User: What surface of the target, a DUF3168 domain-containing protein, does this minibinder cover?
Target: MQNAKDTFYTTLRDRLAAVNPARTIVVRGVTRPAVLVEENELPSDAVPVDAFRLRWVGLKADPNGAQPLVTMSCEIRYATDGNSGNGGMDRGRLLAGMDAELASAVSEHPRSAVKMSYSAAPPVAMGTNVFWGDVAFSAAATTGERLERVATVEVFCYQEAGEL
Starting binder: MDVSKLKLPKGAKVRLISETDKSVILAVEYLGHRFFLFVDKDGPSYYELAGPKKPISKRDARKVEKLMASLAKQVLELS

Computed backbone of the complex, before any changes:
Amino acid sequence: MQNAKDTFYTTLRDRLAAVNPARTIVVRGVTRPAVLVEENELPSDAVPVDAFRLRWVGLKADPNGAQPLVTMSCEIRYATDGNSGNGGMDRGRLLAGMDAELASAVSEHPRSAVKMSYSAAPPVAMGTNVFWGDVAFSAAATTGERLERVATVEVFCYQEAGEL
Amino acid sequence: MDVSKLKLPKGAKVRLISETDKSVILAVEYLGHRFFLFVDKDGPSYYELAGPKKPISKRDARKVEKLMASLAKQVLELS
Repeated sequence: MQNAKDTFYTTLRDRLAAVNPARTIVVRGVTRPAVLVEENELPSDAVPVDAFRLRWVGLKADPNGAQPLVTMSCEIRYATDGNSGNGGMDRGRLLAGMDAELASAVSEHPRSAVKMSYSAAPPVAMGTNVFWGDVAFSAAATTGERLERVATVEVFCYQEAGEL
Repeated sequence: MDVSKLKLPKGAKVRLISETDKSVILAVEYLGHRFFLFVDKDGPSYYELAGPKKPISKRDARKVEKLMASLAKQVLELS
């Protein structure tokens, strides 16, 4: 199901970049949209500030068909320290801004994307699509001076024959 | 929601994917095709082909459209 995970990541990243093009991060000297996948990025000691970090936390397959219905849980973690010029007293507003960006990107229609096969270079379209539900937001949590949130999106599709 | 309460034509299969206070998502198999139906409690409902893409006759496409409209209505009535 790696193709479905990569398809969702690429779609969400591109949508978030369209919602707020100024939200960027420098990784290995390259400026890019501030959207990370935990398993693909360099280790971090904390939830990144001013960026969204995806983590795949669950997979469920319904085996009652020729092609299983697969549901994957994606956690999206983000945080803010606030603006230093305001002593961090605007953390709530800045986190709410990130909430709005994420909600806008996830709720944008279609709530689907063409599943891409990454076994090819360049990637090629597969015979099914990847779909997702609404974003669910947890309560914000404070860690030191940082205000953070975990959001969850359920991503689902049918597994194709020979699919990773 | 209890998807066993949904009235289905012969050969249709439905599974609940997600239910929230704002929406319901169903997996629907009918006439050899797979769909996801998104029922929004405060907005329009819609469905998309889940794949794989197969030829579908105009007659079967009309049957699919009728089924999806019926399911969306039933879901909203059960809410």

Reply: It covers a patch of strands bearing the target's hydrophobic L69, F131, F156 and Y158, bordered by charged and polar residues such as D62, Q67, R111 and D134. The binder meets it mainly with its own strands. All structures here are modeled, so every binding effect is a prediction, not a measurement.

User: The first trial mutates the binder with E29F, F38W and P52N. Is this variant predicted to bind better?

Reply: No, predicted worse. On strand 3, F38 packs against target F131 and F156, whereas the larger tryptophan lies against target R111. Loop residue N52 gains hydrogen bonds to the target backbone at M126 and G127, and F29 finds no steady partner. Losing the aromatic packing may outweigh those bonds. The start remains the working design.

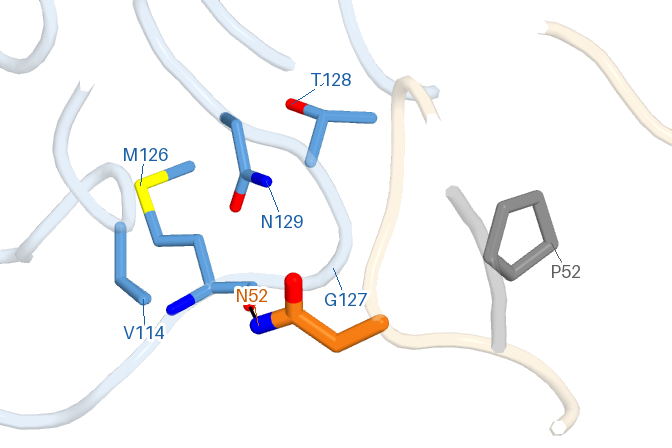
P52N near target M126 and G127, with the old binder overlaid on the new pose; old side chains are gray, new ones orange and target residues blue. Throughout, dashed lines are the polar contacts of just the one model drawn; only those that persist from model to model count as bonds in the text.

User: Are R34P, F38V and P52S expected to increase affinity?

Reply: No; a decrease is expected. Proline on strand 3 keeps R34's packing on target Y158 but cannot supply its hydrogen bond to Q67. The small V38 loses target F131 and F156. S52's backbone bond to target G127 apparently cannot compensate.

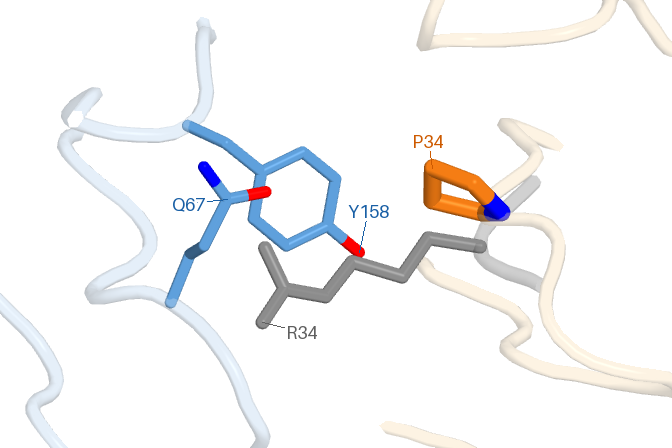
R34P beside target Q67 and Y158.

User: If we swap in I25V, E48D and L49Q, does the binder hold on any differently?

Reply: Yes, it is predicted to lose hold. On strand 4, E48 hydrogen-bonds to target S112 and packs on F131; the shorter aspartate loses that bond and only grazes the ring. V25 still packs on target F156, and Q49, like the leucine, makes little contact. No single mutation can be blamed.

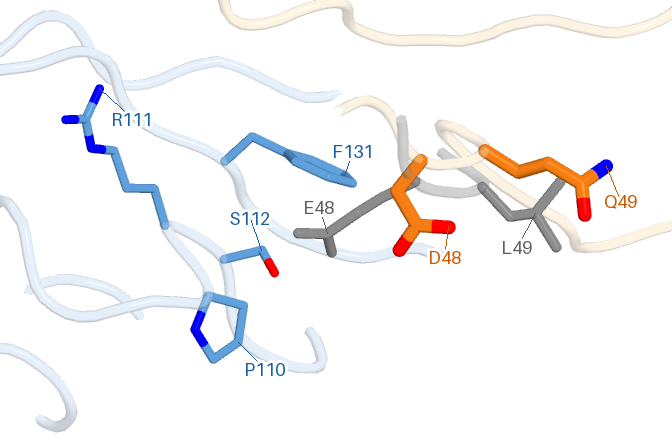
E48D and L49Q near target S112 and F131.

User: How's binding affected by R15K, D40F and K53F?

Reply: Positively, in the model. F53 packs along target G127, T128 and N129, where lysine merely brushed G127. F40 rests on target R111, which aspartate did not steadily touch. K15 keeps the salt bridge to target D62 but gives up arginine's other contacts. Binder F38 and Y46 also engage target R111, and T20 bonds to D134. Flat rings plausibly suit these exposed surfaces, and this becomes the working design.

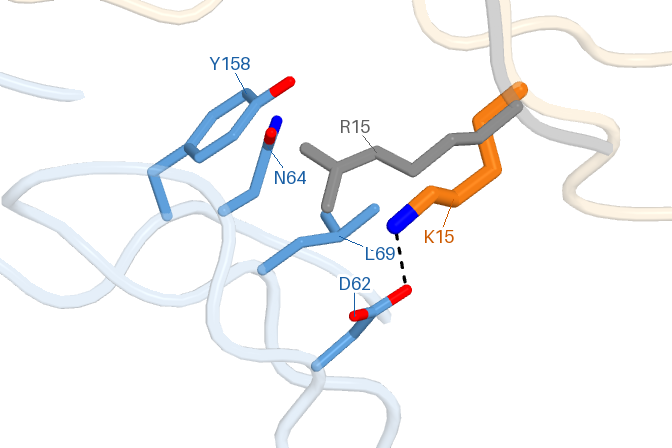
R15K near target D62, N64 and L69.

User: Assuming a variant with R34P, F38M and P52T were built, would it beat the working design?

Reply: Probably not; it is predicted to fall far short. M38 retains packing on target R111 and F131, and T52 adds a backbone bond to G127. However, P34 again loses target Q67, and binder I25 slips off F156. Proline lacks a backbone NH, so it may also disturb its strand.

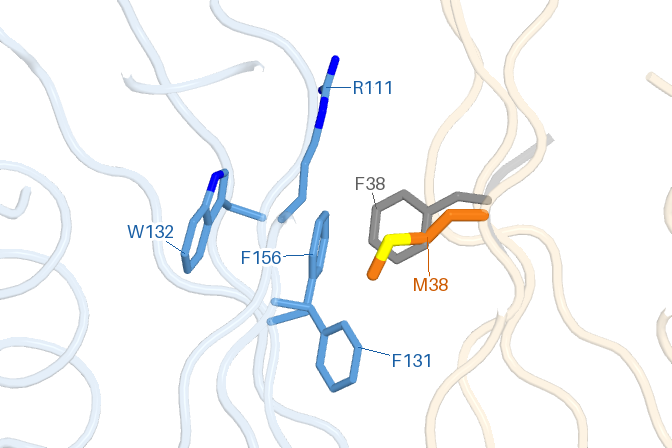
F38M near target R111 and F131.

User: Rate E29L, E48A and F53Q: helps, hurts, or neutral?

Reply: Hurts, and badly, by prediction. The variant has no reliable modeled pose, so its contacts are unknown. It removes both the glutamate that meets target S112 and F131 and the ring lying along G127 to N129, either of which could matter.

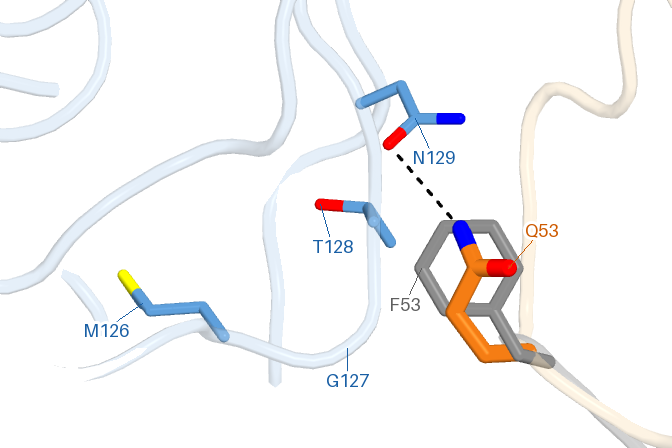
F53Q with target G127, T128 and N129.

User: Is the variant with K15R, R34Y and E48Q predicted to be the better binder?

Reply: No, predicted far worse. R15 keeps the salt bridge to target D62 and regains L69, while Q48 preserves glutamate's contacts. Y34 packs on target Q67 and Y158 without the hydrogen bond to Q67. That bond or the altered charges may matter, but the contacts hardly explain so large a drop.

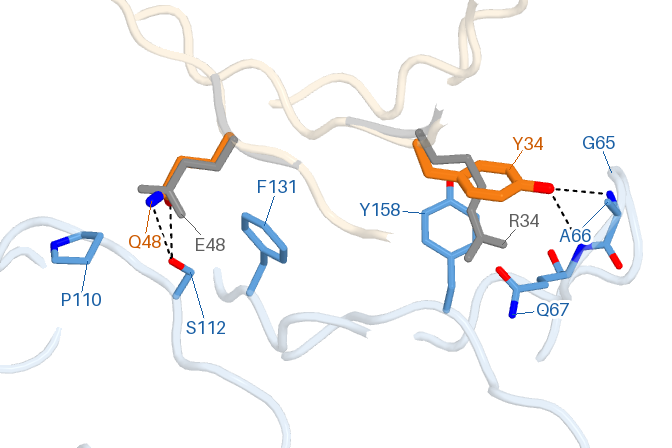
R34Y and E48Q near target Q67, Y158, S112 and F131.

User: Are I17R, F36W and A50I expected to raise affinity?

Reply: No; a large decrease is expected, with no dependable pose. In the working design, I17 and F36 cover target L69 and F156, while F36 and A50 cover F131 and Y158. Adding charge and bulk to this hydrophobic center probably spoils the fit.

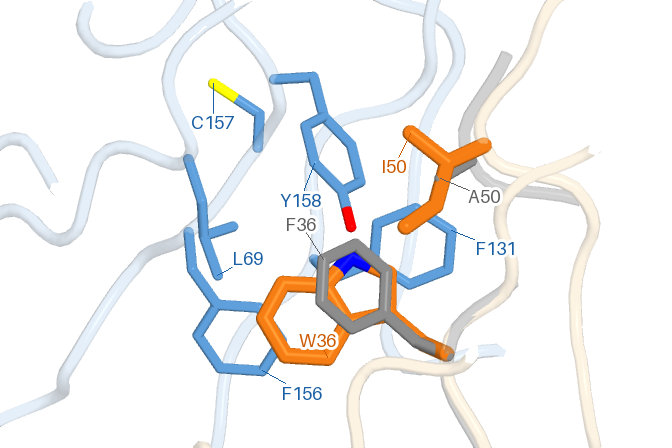
F36W and A50I overlaid on the earlier design's pose, near target L69, F131, F156 and Y158.

User: With E29R, R34E and L49I swapped in, does the hold change?

Reply: Yes, the modeled hold weakens. R29 gains a hydrogen bond to target N64, and E34 trades target Q67 for a bond to Y158. I49 keeps leucine's backbone bond to target N129, but binder I25 loses its packing on F156. Extra hydrogen bonds evidently guarantee nothing.

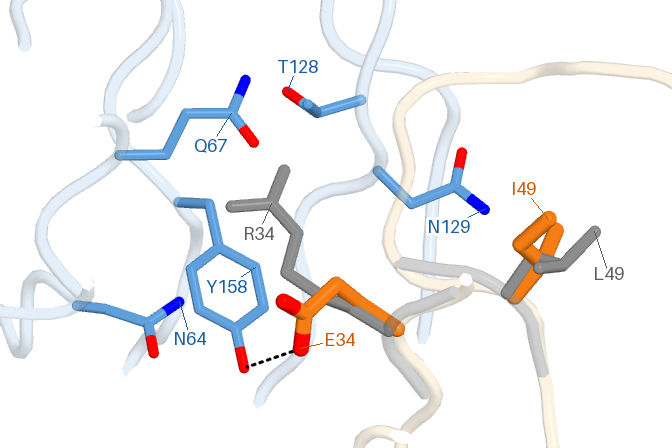
R34E and L49I near target Q67, N129 and Y158.

User: How's binding affected by V39I, L49Q and E65K?

Reply: Positively, as computed, so this becomes the working design. The contacts do not explain it: position 39 on strand 3 and position 65 on the helix have no steady target partner before or after, and Q49 only skims target N129 and F131, without leucine's backbone bond. An effect on the binder's own fold or charge is possible.

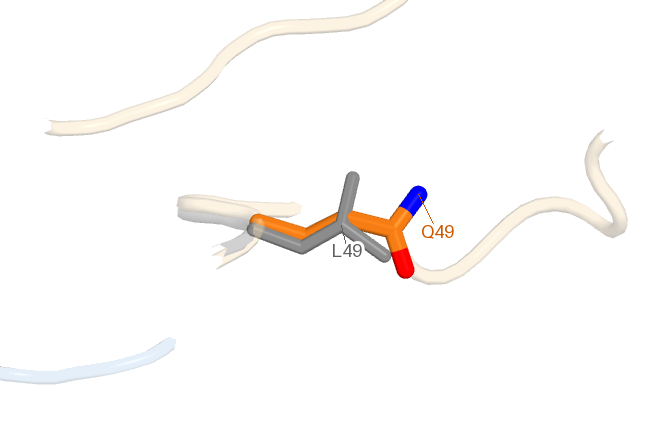
L49Q, with no target residue close enough to be drawn.

User: Would a variant with A27E, F40D and A50V beat the working design?

Reply: Probably not; it is expected to fall well short. E27 bonds to target Y158, but D40 loses R111. V50 adds packing on target F131 yet loses alanine's backbone bond to N129, and binder F36 comes off target L69. The branched valine may wedge the surfaces apart.

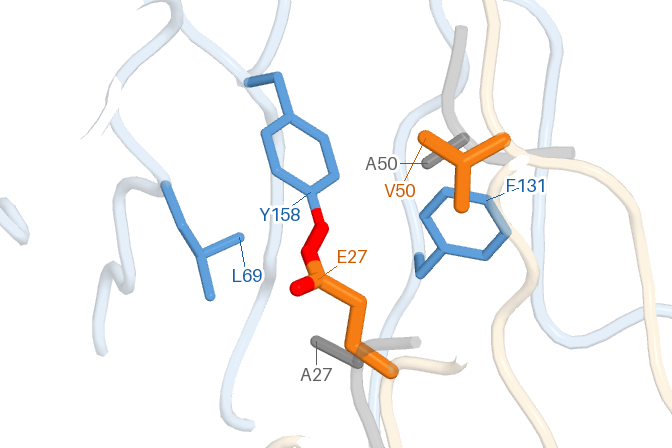
A50V and A27E near target L69, F131 and Y158.

User: Rate I17V, T20S and E48D: helps, hurts, or neutral?

Reply: Helps, by prediction, giving a new working design. On strand 1, V17 releases target L69 but keeps F156, which binder S18 now also touches. S20 adds packing to threonine's hydrogen bond with target D134. D48 loses target S112 but still packs on F131, and binder F40 leaves R111. Smaller side chains may let strand 1 settle closer. E48D also appeared in a losing trial, so its own effect is unclear.

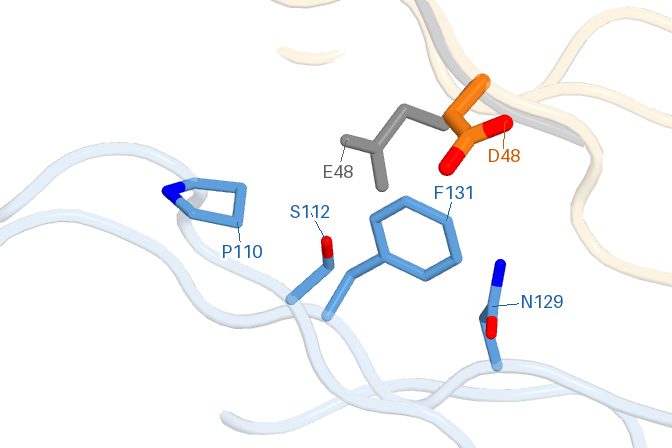
E48D near target S112 and F131.

User: Is the variant with Y46H, A50I and F53W predicted to bind better?

Reply: No, predicted much worse, and it cannot be placed reliably. Y46 packs on target H109 and bonds to the R111 backbone, which the shorter histidine may not reach. Larger residues at 50 and 53 could also crowd the area around target N129.

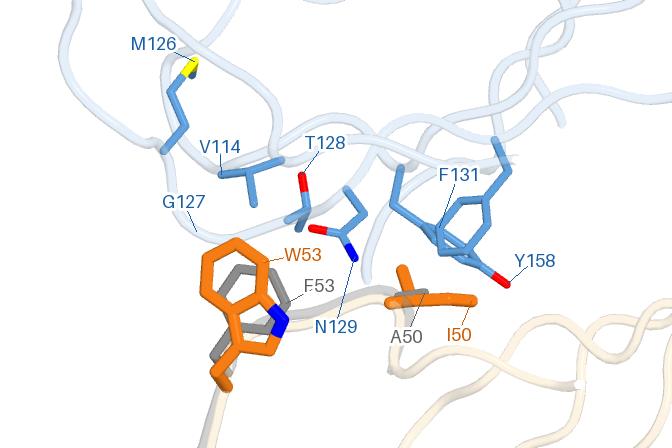
F53W and A50I with target G127, N129, F131 and Y158.

User: Should we expect higher affinity from A27D, F36L and G51R?

Reply: No; a steep decrease is expected. L36 keeps target L69, F131 and Y158 but loses the ring's reach to F156 and C157. D27 bonds to target Y158 but sits near D62, a like charge, while R51 scarcely touches anything. Binder R34 shifts into a salt bridge with target D62, apparently too little to offset thinner packing and repulsion.

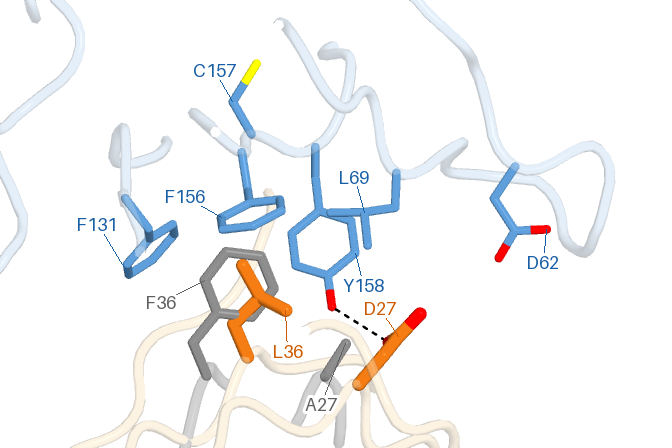
F36L and A27D near target D62, L69, F156 and Y158.

User: If we swap in K22D, I25F and F53H, is the grip any different?

Reply: Yes, it is predicted to loosen. H53 hydrogen-bonds to target G127 and N129, but its packing shrinks to G127. F25 gains packing on target R111 and G133, and D22 loses lysine's faint contact with target D134. Phenylalanine's broader coverage at 53 may be worth more than polar bonds.

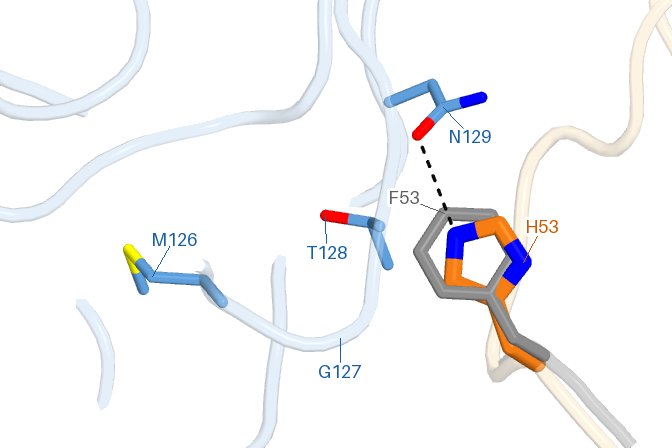
F53H beside target G127, T128 and N129.

User: How's binding affected by I39V, G51P and F53K?

Reply: Very negatively, in the prediction, and no trustworthy pose emerges. V39 and K53 restore starting residues, removing the ring from target G127 to N129. Proline in place of the flexible G51 may also distort the binder's loop.

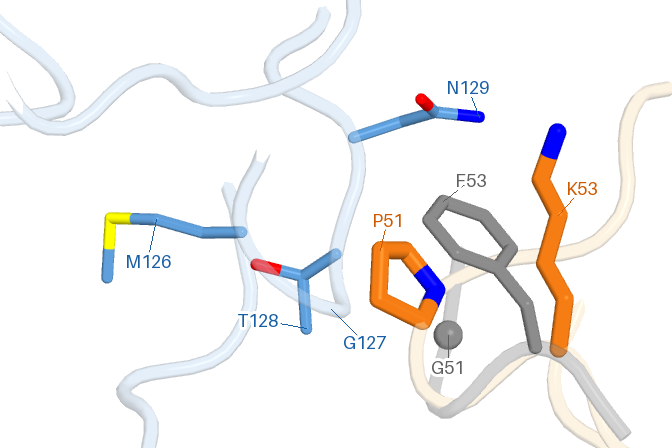
F53K and G51P overlaid on the earlier design's pose, near target G127, T128 and N129.

User: Which design comes out best, and what does this target want?

Reply: The best carries R15K, I17V, T20S, V39I, D40F, E48D, L49Q, K53F and E65K. It is predicted to bind far better than the start, with a confidently modeled interface.
Final binder: MDVSKLKLPKGAKVKLVSESDKSVILAVEYLGHRFFLFIFKDGPSYYDQAGPFKPISKRDARKVKKLMASLAKQVLELS

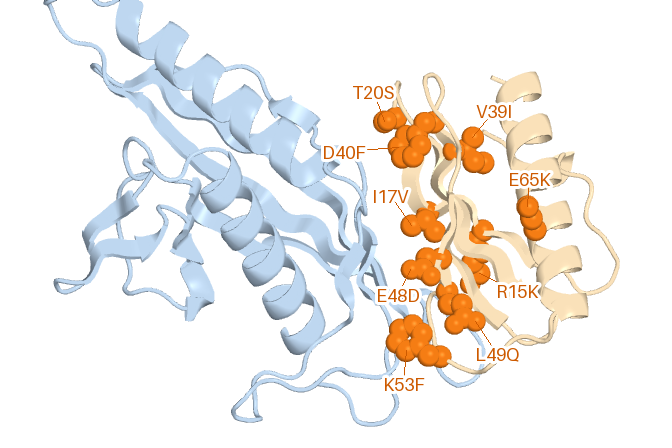
The final complex, with the target pale blue, the binder pale orange and side chains that differ from the start as orange spheres.

Because mutations come in groups, each position's preference is an inference. The predictions favor phenylalanine at binder 36, spanning target L69, F131, F156, C157 and Y158; at 38, against R111 and F131; and at 53, along G127 to N129. Around these, they favor binder R34 bonding to target Q67, Y46 meeting H109 and R111, and an acidic residue at 48 against F131. Small side chains suit the close approaches: binder A50, whose backbone bonds to target N129, V17 and S18 on F156, and S20 and S23 bonding to D134.

The predictions disfavor branched residues at binder 50, acids at 27 near target D62, charge at 17, proline at 34 or 51, and replacing the phenylalanines at 36, 38 or 53, even with larger rings or residues that add hydrogen bonds.